A phenylalanine on a loop of the target, a 5'-nucleotidase C-terminal domain-containing protein from Flavobacteriaceae, marked a binding site assembled from loops and helices. The binder was a 121-residue nanobody. All structures and binding effects described here were computed, and none has been checked by experiment.

Target sequence: MTKIKRNLSLNIKQFVLSVTLSVFLFSCSEKPWHLQQVEGEFVAIDSTLTAIDSLEGFVEPYRNRINTVLDSSLAMAPRSLLLDDDPLNTSLGNYMADMFYRRAQPIFKSRTGKNIDMVLLNHGGIRSIVSEGRVSRRTAYQLMPFENQMVVAELDGTAMRELLTYLSEDVRAHPIANAQIVFDKNKKPLSFIVNGTPLEDNRTYYVGTSDYLLSGGDRMDFFKKALSVTELDYLLRNAIIDDFMAHDSIVSAVDDRIIKK

Starting nanobody: QVQLQESGGGLEQPGGSLRLSCATSGVNVKFTEVGWYRQAPGKQRELVATFLGSDITVYADFVEGRFTISRDNAKNTVYLQMNGLRPEDTAVYYCHAATVRQGSDRARHYWGQGTQVTVSS

The predicted pose of the binder on its target:
Amino acid sequence: MTKIKRNLSLNIKQFVLSVTLSVFLFSCSEKPWHLQQVEGEFVAIDSTLTAIDSLEGFVEPYRNRINTVLDSSLAMAPRSLLLDDDPLNTSLGNYMADMFYRRAQPIFKSRTGKNIDMVLLNHGGIRSIVSEGRVSRRTAYQLMPFENQMVVAELDGTAMRELLTYLSEDVRAHPIANAQIVFDKNKKPLSFIVNGTPLEDNRTYYVGTSDYLLSGGDRMDFFKKALSVTELDYLLRNAIIDDFMAHDSIVSAVDDRIIKK
Amino acid sequence: QVQLQESGGGLEQPGGSLRLSCATSGVNVKFTEVGWYRQAPGKQRELVATFLGSDITVYADFVEGRFTISRDNAKNTVYLQMNGLRPEDTAVYYCHAATVRQGSDRARHYWGQGTQVTVSS
């Protein structure tokens, strides 16, 4: 009853329209230039809504204070990181998976004494690109508007083979780290190297991923077969922000982690 | 399922103090945007204080340093310490949380039932 009587949606709609226009005007007044026109503008705008943006029913002065914090430069991207610069692996996907490894591995090692063997994320979990220039907390919110946590799943060789089959059959370039896959011309697997050694069917592997994928998101059902799960109590978005703060430059590229002969 | 339950409201004198609590379930207050709004009779609901992610707090200008938002991650509870109360702080105070999870199209907003704060003149 109280929620119905105090429905904020009407006020939010009015304030969201006003605040959104103001933000765009302030952002655009700095430089009269295009930006790299990326295919995801519609999705990026809609998918980058933060809780603050969705609650922009307040148009009061604290919006400026929030924008100052969100827009403060944390690092520089000397080149744009993209989601479509290669069909098998992308500069942004590679950054996200490598960042995951850098941030998660020390925590996992400290808690379990074990190492993460590889990382797998989903392409659709990345909601924007990183434009050349400064990166900020807003950049991280645009990349990962979700409150998904980092987890590590222990998979046996059968589940690892299912993971490989999934990647061979799906057309999207899902981010991976600390692994290399070579496909033939028909996209059949020729090799799968995990943490520096060929996959062994008779051992288990620790695969870093998101809680969304762990539950079978994006049809990655092999994660539901995990023998054990370690929750890292660490959001992917916070890990991005921490990684920005830890580096002067944010650098990544397409490489040979997934190739087709 | 997300649930938010406020407590700690009541009647107080000007200059007095109250501590509001919001017990939560279905969210993790360590990471979630969660905070306090208020609504006085005949006025629009307005932000008082909120956590934005894990490392930012936001206060409305009218707070003027009198209120402090805090959280106890082990109890999954968010607090609003209200000092220097004034008659114009009289309102229903609501706990609010917002989440965006992959697999969902939009941010989800959750509200508690509210707790009345009354500051006599």
């Amino acid at each position: 009853m109280t929620k119905i009587k105090r429905n904020l949606s009407l006020n939010i709609k009015q304030f969201v329209l006003s605040v959104t226009l103001s933000v765009f005007l302030f952002s655009c007044s700095e430089k009269p230039w295009h930006l790299q026109q990326v295919e995801g503008e519609f999705v990026a705008i809609d998918s980058t809504l933060t809780a603050i943006d969705s609650l922009e029913g307040f148009v009061e002065p604290y919006r400026n204070r929030i924008n100052t914090v969100l827009d403060s430069s944390l690092a520089m991207a000397p080149r744009s990181l993209l989601l479509d610069d290669d069909p098998l692996n992308t500069s942004l996907g590679n950054y996200m998976a490598d960042m995951f490894y850098r941030r998660a591995q020390p925590i996992f090692k400290s808690r379990t004494g074990k190492n993460i063997d590889m990382v797998l994320l989903n392409h659709g979990g990345i909601r924007s690109i990183v434009s050349e220039g400064r990166v900020s907390r807003r950049t991280a919110y645009q990349l990962m508007p979700f409150e998904n946590q980092m987890v590590v799943a222990e998979l046996d060789g059968t589940a690892m083979r299912e993971l490989l089959t999934y990647l061979s059959e799906d057309v999207r370039a899902h981010p991976i780290a600390n692994a290399q896959i070579v496909f033939d011309k028909n996209k059949k697997p020729l090799s799968f190297i995990v943490n520096g050694t060929p996959l062994e069917d008779n051992r288990t592997y620790y695969v870093g991923t998101s809680d969304y994928l762990l539950s079978g998101g994006d049809r990655m059902d092999f994660f539901k077969k995990a023998l054990s799960v370690t929750e890292l109590d660490y959001l992917l978005r916070n890990a991005i922000i921490d990684d920005f703060m830890a580096h002067d430059s944010i650098v990544s590229a397409v490489d040979d982690r997934i190739i087709k002969k | 399922q997300v649930q938010l339950q406020e407590s700690g409201g009541g009647l107080e004198q000007p200059g007095g103090s109250l501590r509001l609590s919001c017990a939560t379930s279905g969210v993790n207050v360590k990471f979630t945007e969660v905070g306090w709004y208020r609504q006085a009779p005949g006025k629009q609901r307005e932000l008082v204080a909120t956590f934005l992610g894990s490392d930012i707090t936001v206060y409305a200008d009218f707070v003027e340093g009198r209120f402090t938002i805090s959280r106890d991650n082990a109890k999954n509870t968010v607090y609003l310490q209200m000092n220097g109360l004034r008659p114009e702080d009289t309102a229903v105070y609501y706990c609010h949380a917002a989440t965006v999870r992959q697999g969902s199209d939009r941010a989800r907003h959750y509200w508690g039932q509210g707790t009345q704060v009354t500051v006599s003149s």

Residues are numbered sequentially along each chain, without an antibody numbering scheme. At the outset, the nanobody's CDR3 lay against that phenylalanine, Phe146, and its neighbors. CDR1 met the target around Tyr234, while CDR2 and the framework reached target helices bearing Arg65 and Arg137. Each variant was made from the current lead, initially the starting design, and compared with it.

The first mutation, H109D, replaced a CDR3 histidine that hydrogen-bonded to the target's Ser54. The variant's affinity probably sank below that of the starting design, and it was set aside. The complex could not be modeled reliably, so the contacts of Asp109 were unknown. A shorter, charged side chain may have been a poor substitute for the histidine ring.

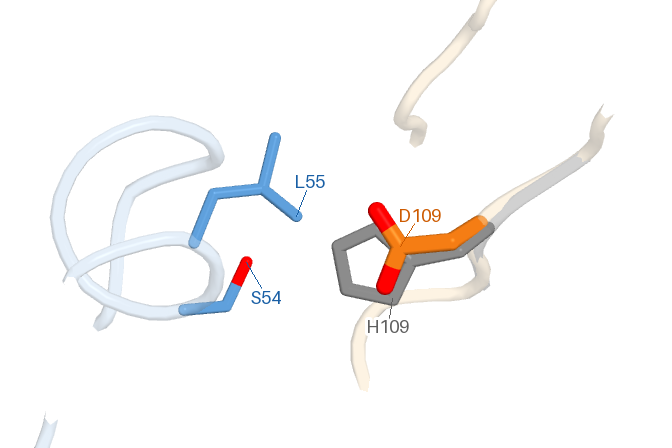
H109D beside target Ser54 and Leu55, with the variant laid onto the earlier design's pose, the old side chain gray, the new one orange and target residues blue. Throughout, dashed lines are the polar contacts of just the one model drawn; the discussion ignores those that don't recur across predictions.

In CDR1, F31L changed a phenylalanine resting against the target's Gln149, Asp233, Tyr234 and Leu235. Predicted affinity was essentially unchanged, and the starting design remained the lead. Leucine reached the same residues, suggesting that this patch did not require an aromatic ring. The nanobody also moved, losing the salt bridge from its Lys30 to target Asp233 and bringing its Glu33 near the like-charged target Glu147.

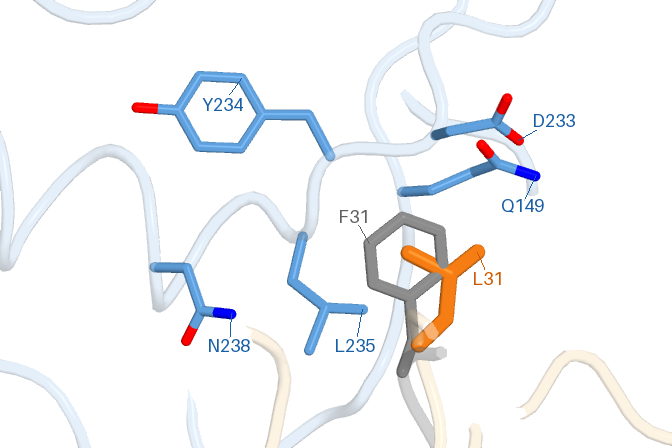
F31L with target Gln149, Asp233, Tyr234, Leu235 and Asn238.

A107I enlarged a CDR3 alanine that only grazed the target's Ser54. This variant was predicted to bind far more tightly and became the current lead. Ile107 made light contacts along a target stretch that included Val43, Ile45, Thr50 and Ala51. As the binder resettled, its Asp105 formed a salt bridge with target Arg127 and came against Phe146. The benefit may therefore have come both from covering a partly nonpolar surface and from seating the rest of CDR3 better.

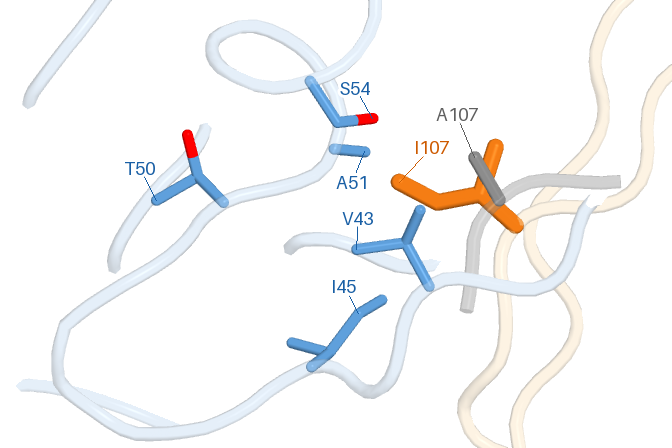
A107I with target Val43, Ile45, Thr50, Ala51 and Ser54, the old binder laid onto the new pose.

Q102E altered a CDR3 glutamine that lay against the target's Phe146 and Tyr212 and hydrogen-bonded to Asn148. Modeled binding moved upward, and the mutation joined A107I in the lead. Glutamate kept those contacts and added a hydrogen bond to target Asn122, which plausibly outweighed the nearby negative charge of target Asp218. A shift in position also brought binder Lys30 against target Asp233 and binder His96 against target Leu55.

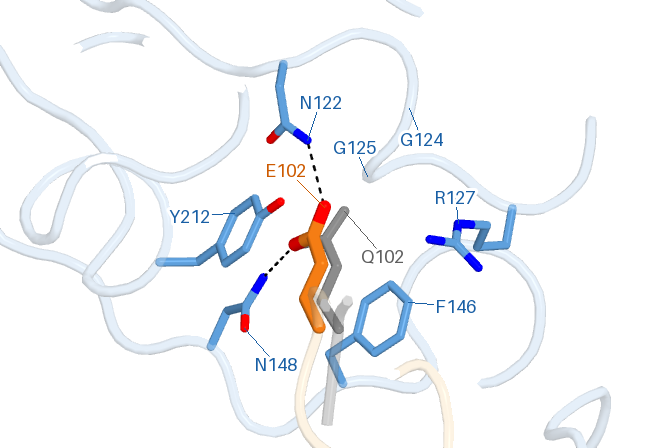
Q102E among target Asn122, Gly124, Gly125, Arg127, Phe146, Asn148 and Tyr212.

I107F returned to the binder's Ile107, which by now sat against the target's Val43 and Thr50. The variant's affinity probably stayed level with the current lead, and isoleucine was retained. Phe107 spread over target Ile45, Leu49, Ala51 and Ser54 as well, and its backbone hydrogen-bonded to that of Val43. The surface evidently had room for a ring, although the wider contact brought no predicted advantage.

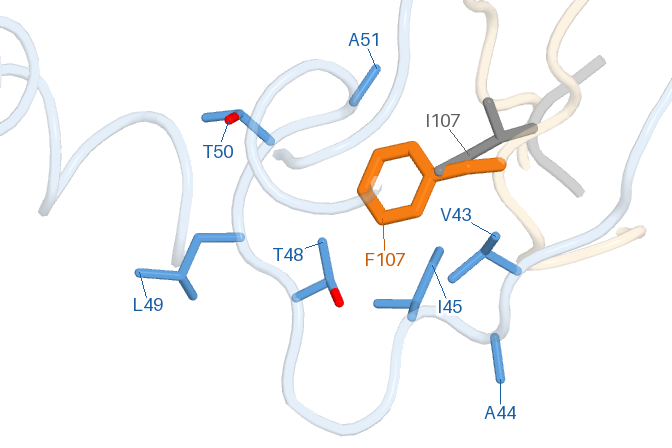
I107F with target Val43, Ala44, Ile45, Thr48, Leu49, Thr50 and Ala51.

T99V removed the hydroxyl from a CDR3 threonine in marginal contact with the target's Glu147. The model showed no real change in affinity, so the lead stood. Valine, similar in shape, touched Glu147 just as lightly, implying that the hydroxyl had contributed little.

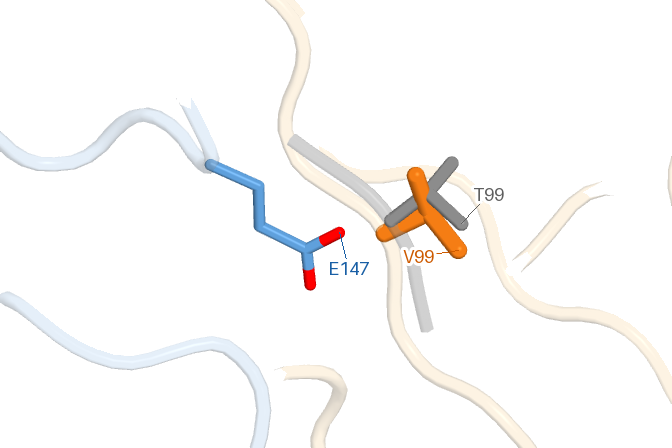
T99V near target Glu147.

In CDR2, I56N replaced an isoleucine nestled against Val69 and Leu70 on a target helix. The variant was predicted to bind more loosely and was dropped. The nanobody adopted a different pose, with Asn56 against target Arg137 instead. A polar amide was probably ill suited to the hydrophobic patch that isoleucine had covered.

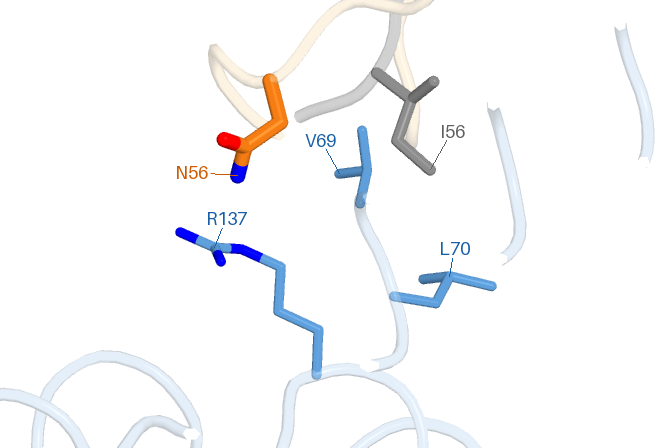
I56N with target Val69, Leu70 and Arg137.

T99E placed an acid at the binder's Thr99, which had brushed the target's Glu147. Relative to the current lead, computed binding moved downward, and threonine stayed. Glu99 found no stable partner, and binder Lys30 lost its close fit against target Asp233. Since both neutral side chains had been tolerated, repulsion from Glu147 was a possible cause, though the contacts did not establish it.

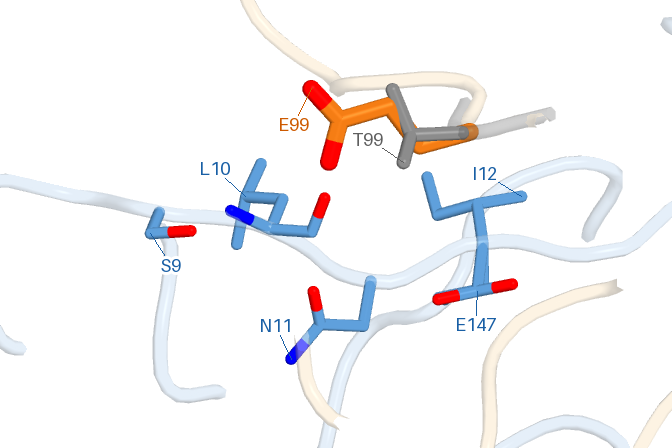
T99E with target Ser9, Leu10, Asn11, Ile12 and Glu147.

I107T put a smaller, more polar residue in place of the isoleucine on the target's Val43 and Thr50. Affinity probably fell below that of the current lead, which was kept. Thr107 only skimmed Thr50, and as the binder moved, its His96 and His109 left target Leu55 and its Lys30 loosened from Asp233. Taken with alanine, isoleucine and phenylalanine, this result suggested that position 107 needed hydrophobic bulk to hold CDR3 in place.

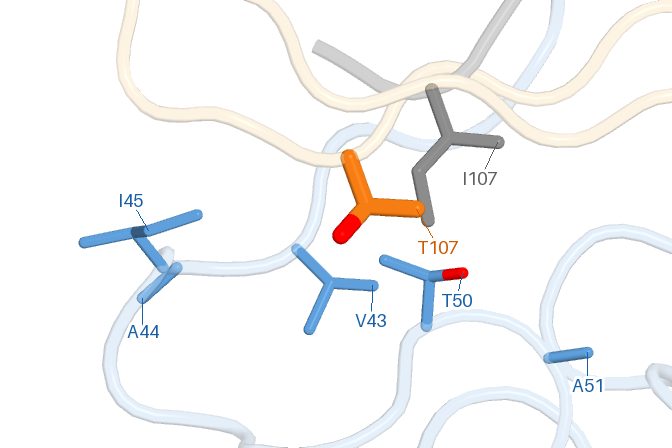
I107T with target Val43, Ala44, Ile45, Thr50 and Ala51.

A98V enlarged another CDR3 alanine, one that scarcely reached the target's Glu147. The prediction was a gain in affinity, and this variant became the current lead. Val98 settled against Ala51 and Leu55 on a target helix, while binder His96 and His109 gave up their contacts with Leu55. Binder Glu33 gained contact with target Ile52 and a hydrogen bond to Tyr141, although it also approached the like-charged Glu147. Valine likely suited this nonpolar helix face, and the accompanying rearrangement may have helped.

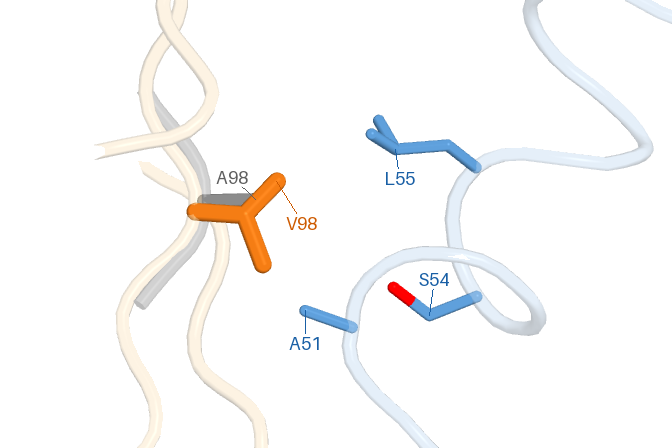
A98V with target Ala51, Ser54 and Leu55, the old binder laid onto the new pose.

R108Y exchanged a CDR3 arginine that had only slight contact with the target's Glu41. The variant was expected to bind much like the current lead and was not adopted. Tyr108 leaned on target Phe42, while binder Ile107 reached target Ala51 and binder Tyr110 reached target Gly40. These additions, mostly at the edge of the site, apparently mattered little.

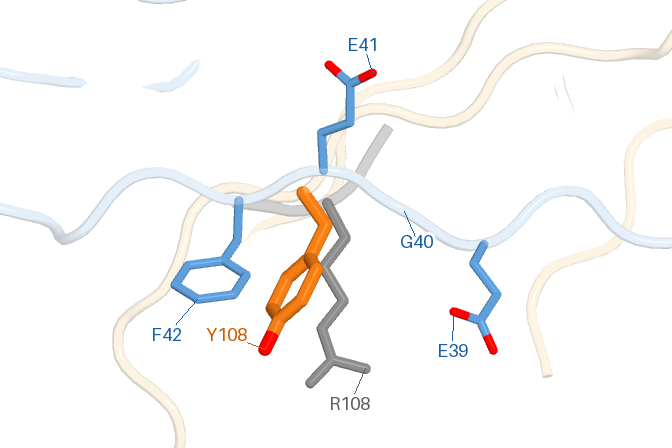
R108Y beside target Glu39, Gly40, Glu41 and Phe42.

E102M replaced the binder glutamate that hydrogen-bonded to the target's Asn122 and Asn148 and lay against Phe146 and Tyr212. Predicted binding moved sharply downward, and glutamate was retained. Methionine still occupied the pocket, touching target Gly125, Phe146, Asn148 and Tyr212, but made neither hydrogen bond. The order of glutamate, then glutamine, then methionine suggested that the pocket rewarded a polar tip able to engage its asparagines, and that filling the space was not enough.

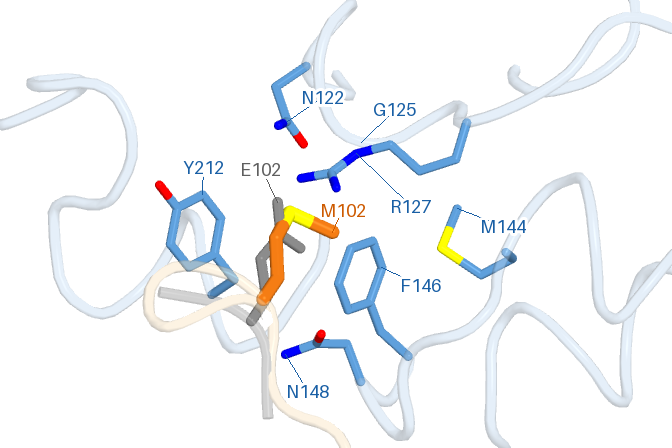
E102M among target Asn122, Gly125, Arg127, Met144, Phe146, Asn148 and Tyr212.

In CDR2, D55Y removed an aspartate that formed a salt bridge with the target's Arg137. The variant's affinity probably matched that of the current lead, so aspartate remained. Tyr55 lay against target Arg137, Asn238 and Ile241 and hydrogen-bonded to Asp242, while binder His109 slipped off target Phe58. The new interactions seemed roughly to repay those lost.

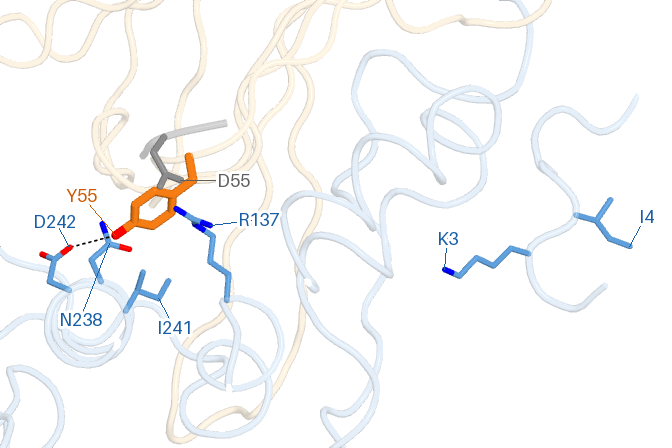
D55Y with target Lys3, Ile4, Arg137, Asn238, Ile241 and Asp242.

R106L changed a CDR3 arginine that glanced off the target's Ile45. No appreciable change in affinity was predicted, and the lead was kept. Leu106 rested on target Ala44 and binder Ile107 gained contact with target Ala51, but binder His109 lost contact with target Phe58. The exchange appeared to be an even one.

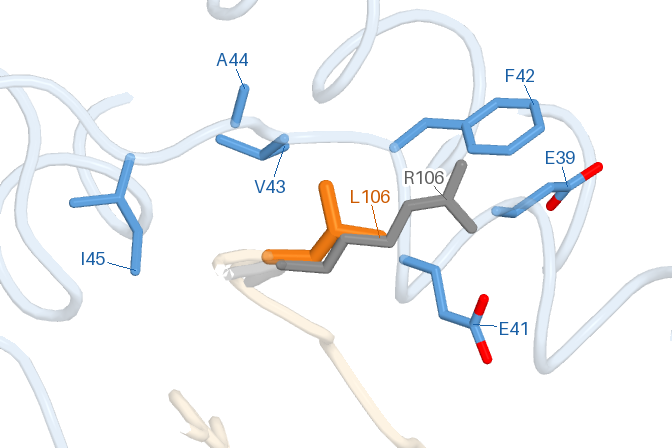
R106L beside target Glu39, Glu41, Phe42, Val43, Ala44 and Ile45.

The best design overall was A98V+Q102E+A107I, with every mutation in CDR3. It was predicted to bind far more tightly than the starting nanobody, and its interface was modeled with confidence.

Final nanobody: QVQLQESGGGLEQPGGSLRLSCATSGVNVKFTEVGWYRQAPGKQRELVATFLGSDITVYADFVEGRFTISRDNAKNTVYLQMNGLRPEDTAVYYCHAVTVREGSDRIRHYWGQGTQVTVSS

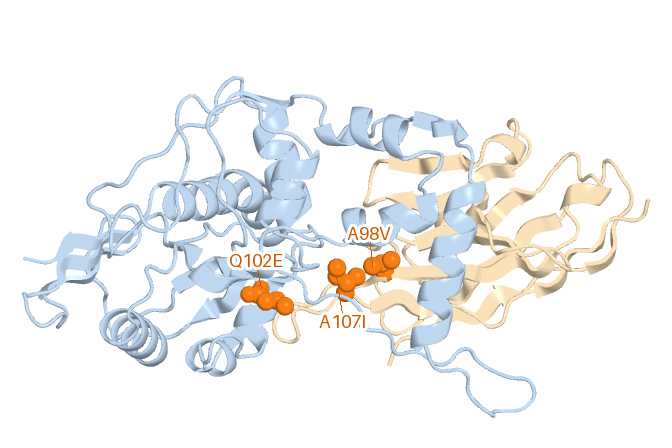
The whole final complex, with the target pale blue, the binder pale orange and side chains that differ from the start shown as orange spheres.

For this target, the predictions favored a CDR3 that combined hydrophobic anchors with a precise polar contact. Binder position 107 needed a bulky nonpolar residue, isoleucine or phenylalanine, along the target's Ile45–Thr50 loop. Position 98 preferred valine to alanine against target Ala51 and Leu55, and position 102 preferred glutamate, bonded to target Asn122 and Asn148 beside Phe146. Outside CDR3, binder Ile56 was worth keeping on target Val69 and Leu70. Binder Val100, Asp105 and Asp61 also held the modeled interface but were never varied, while positions 31, 55, 106 and 108 accepted the alternatives tried without benefit. The choices to avoid were a small side chain at 107, methionine at 102, asparagine at 56, glutamate at 99 and, less certainly, aspartate at 109.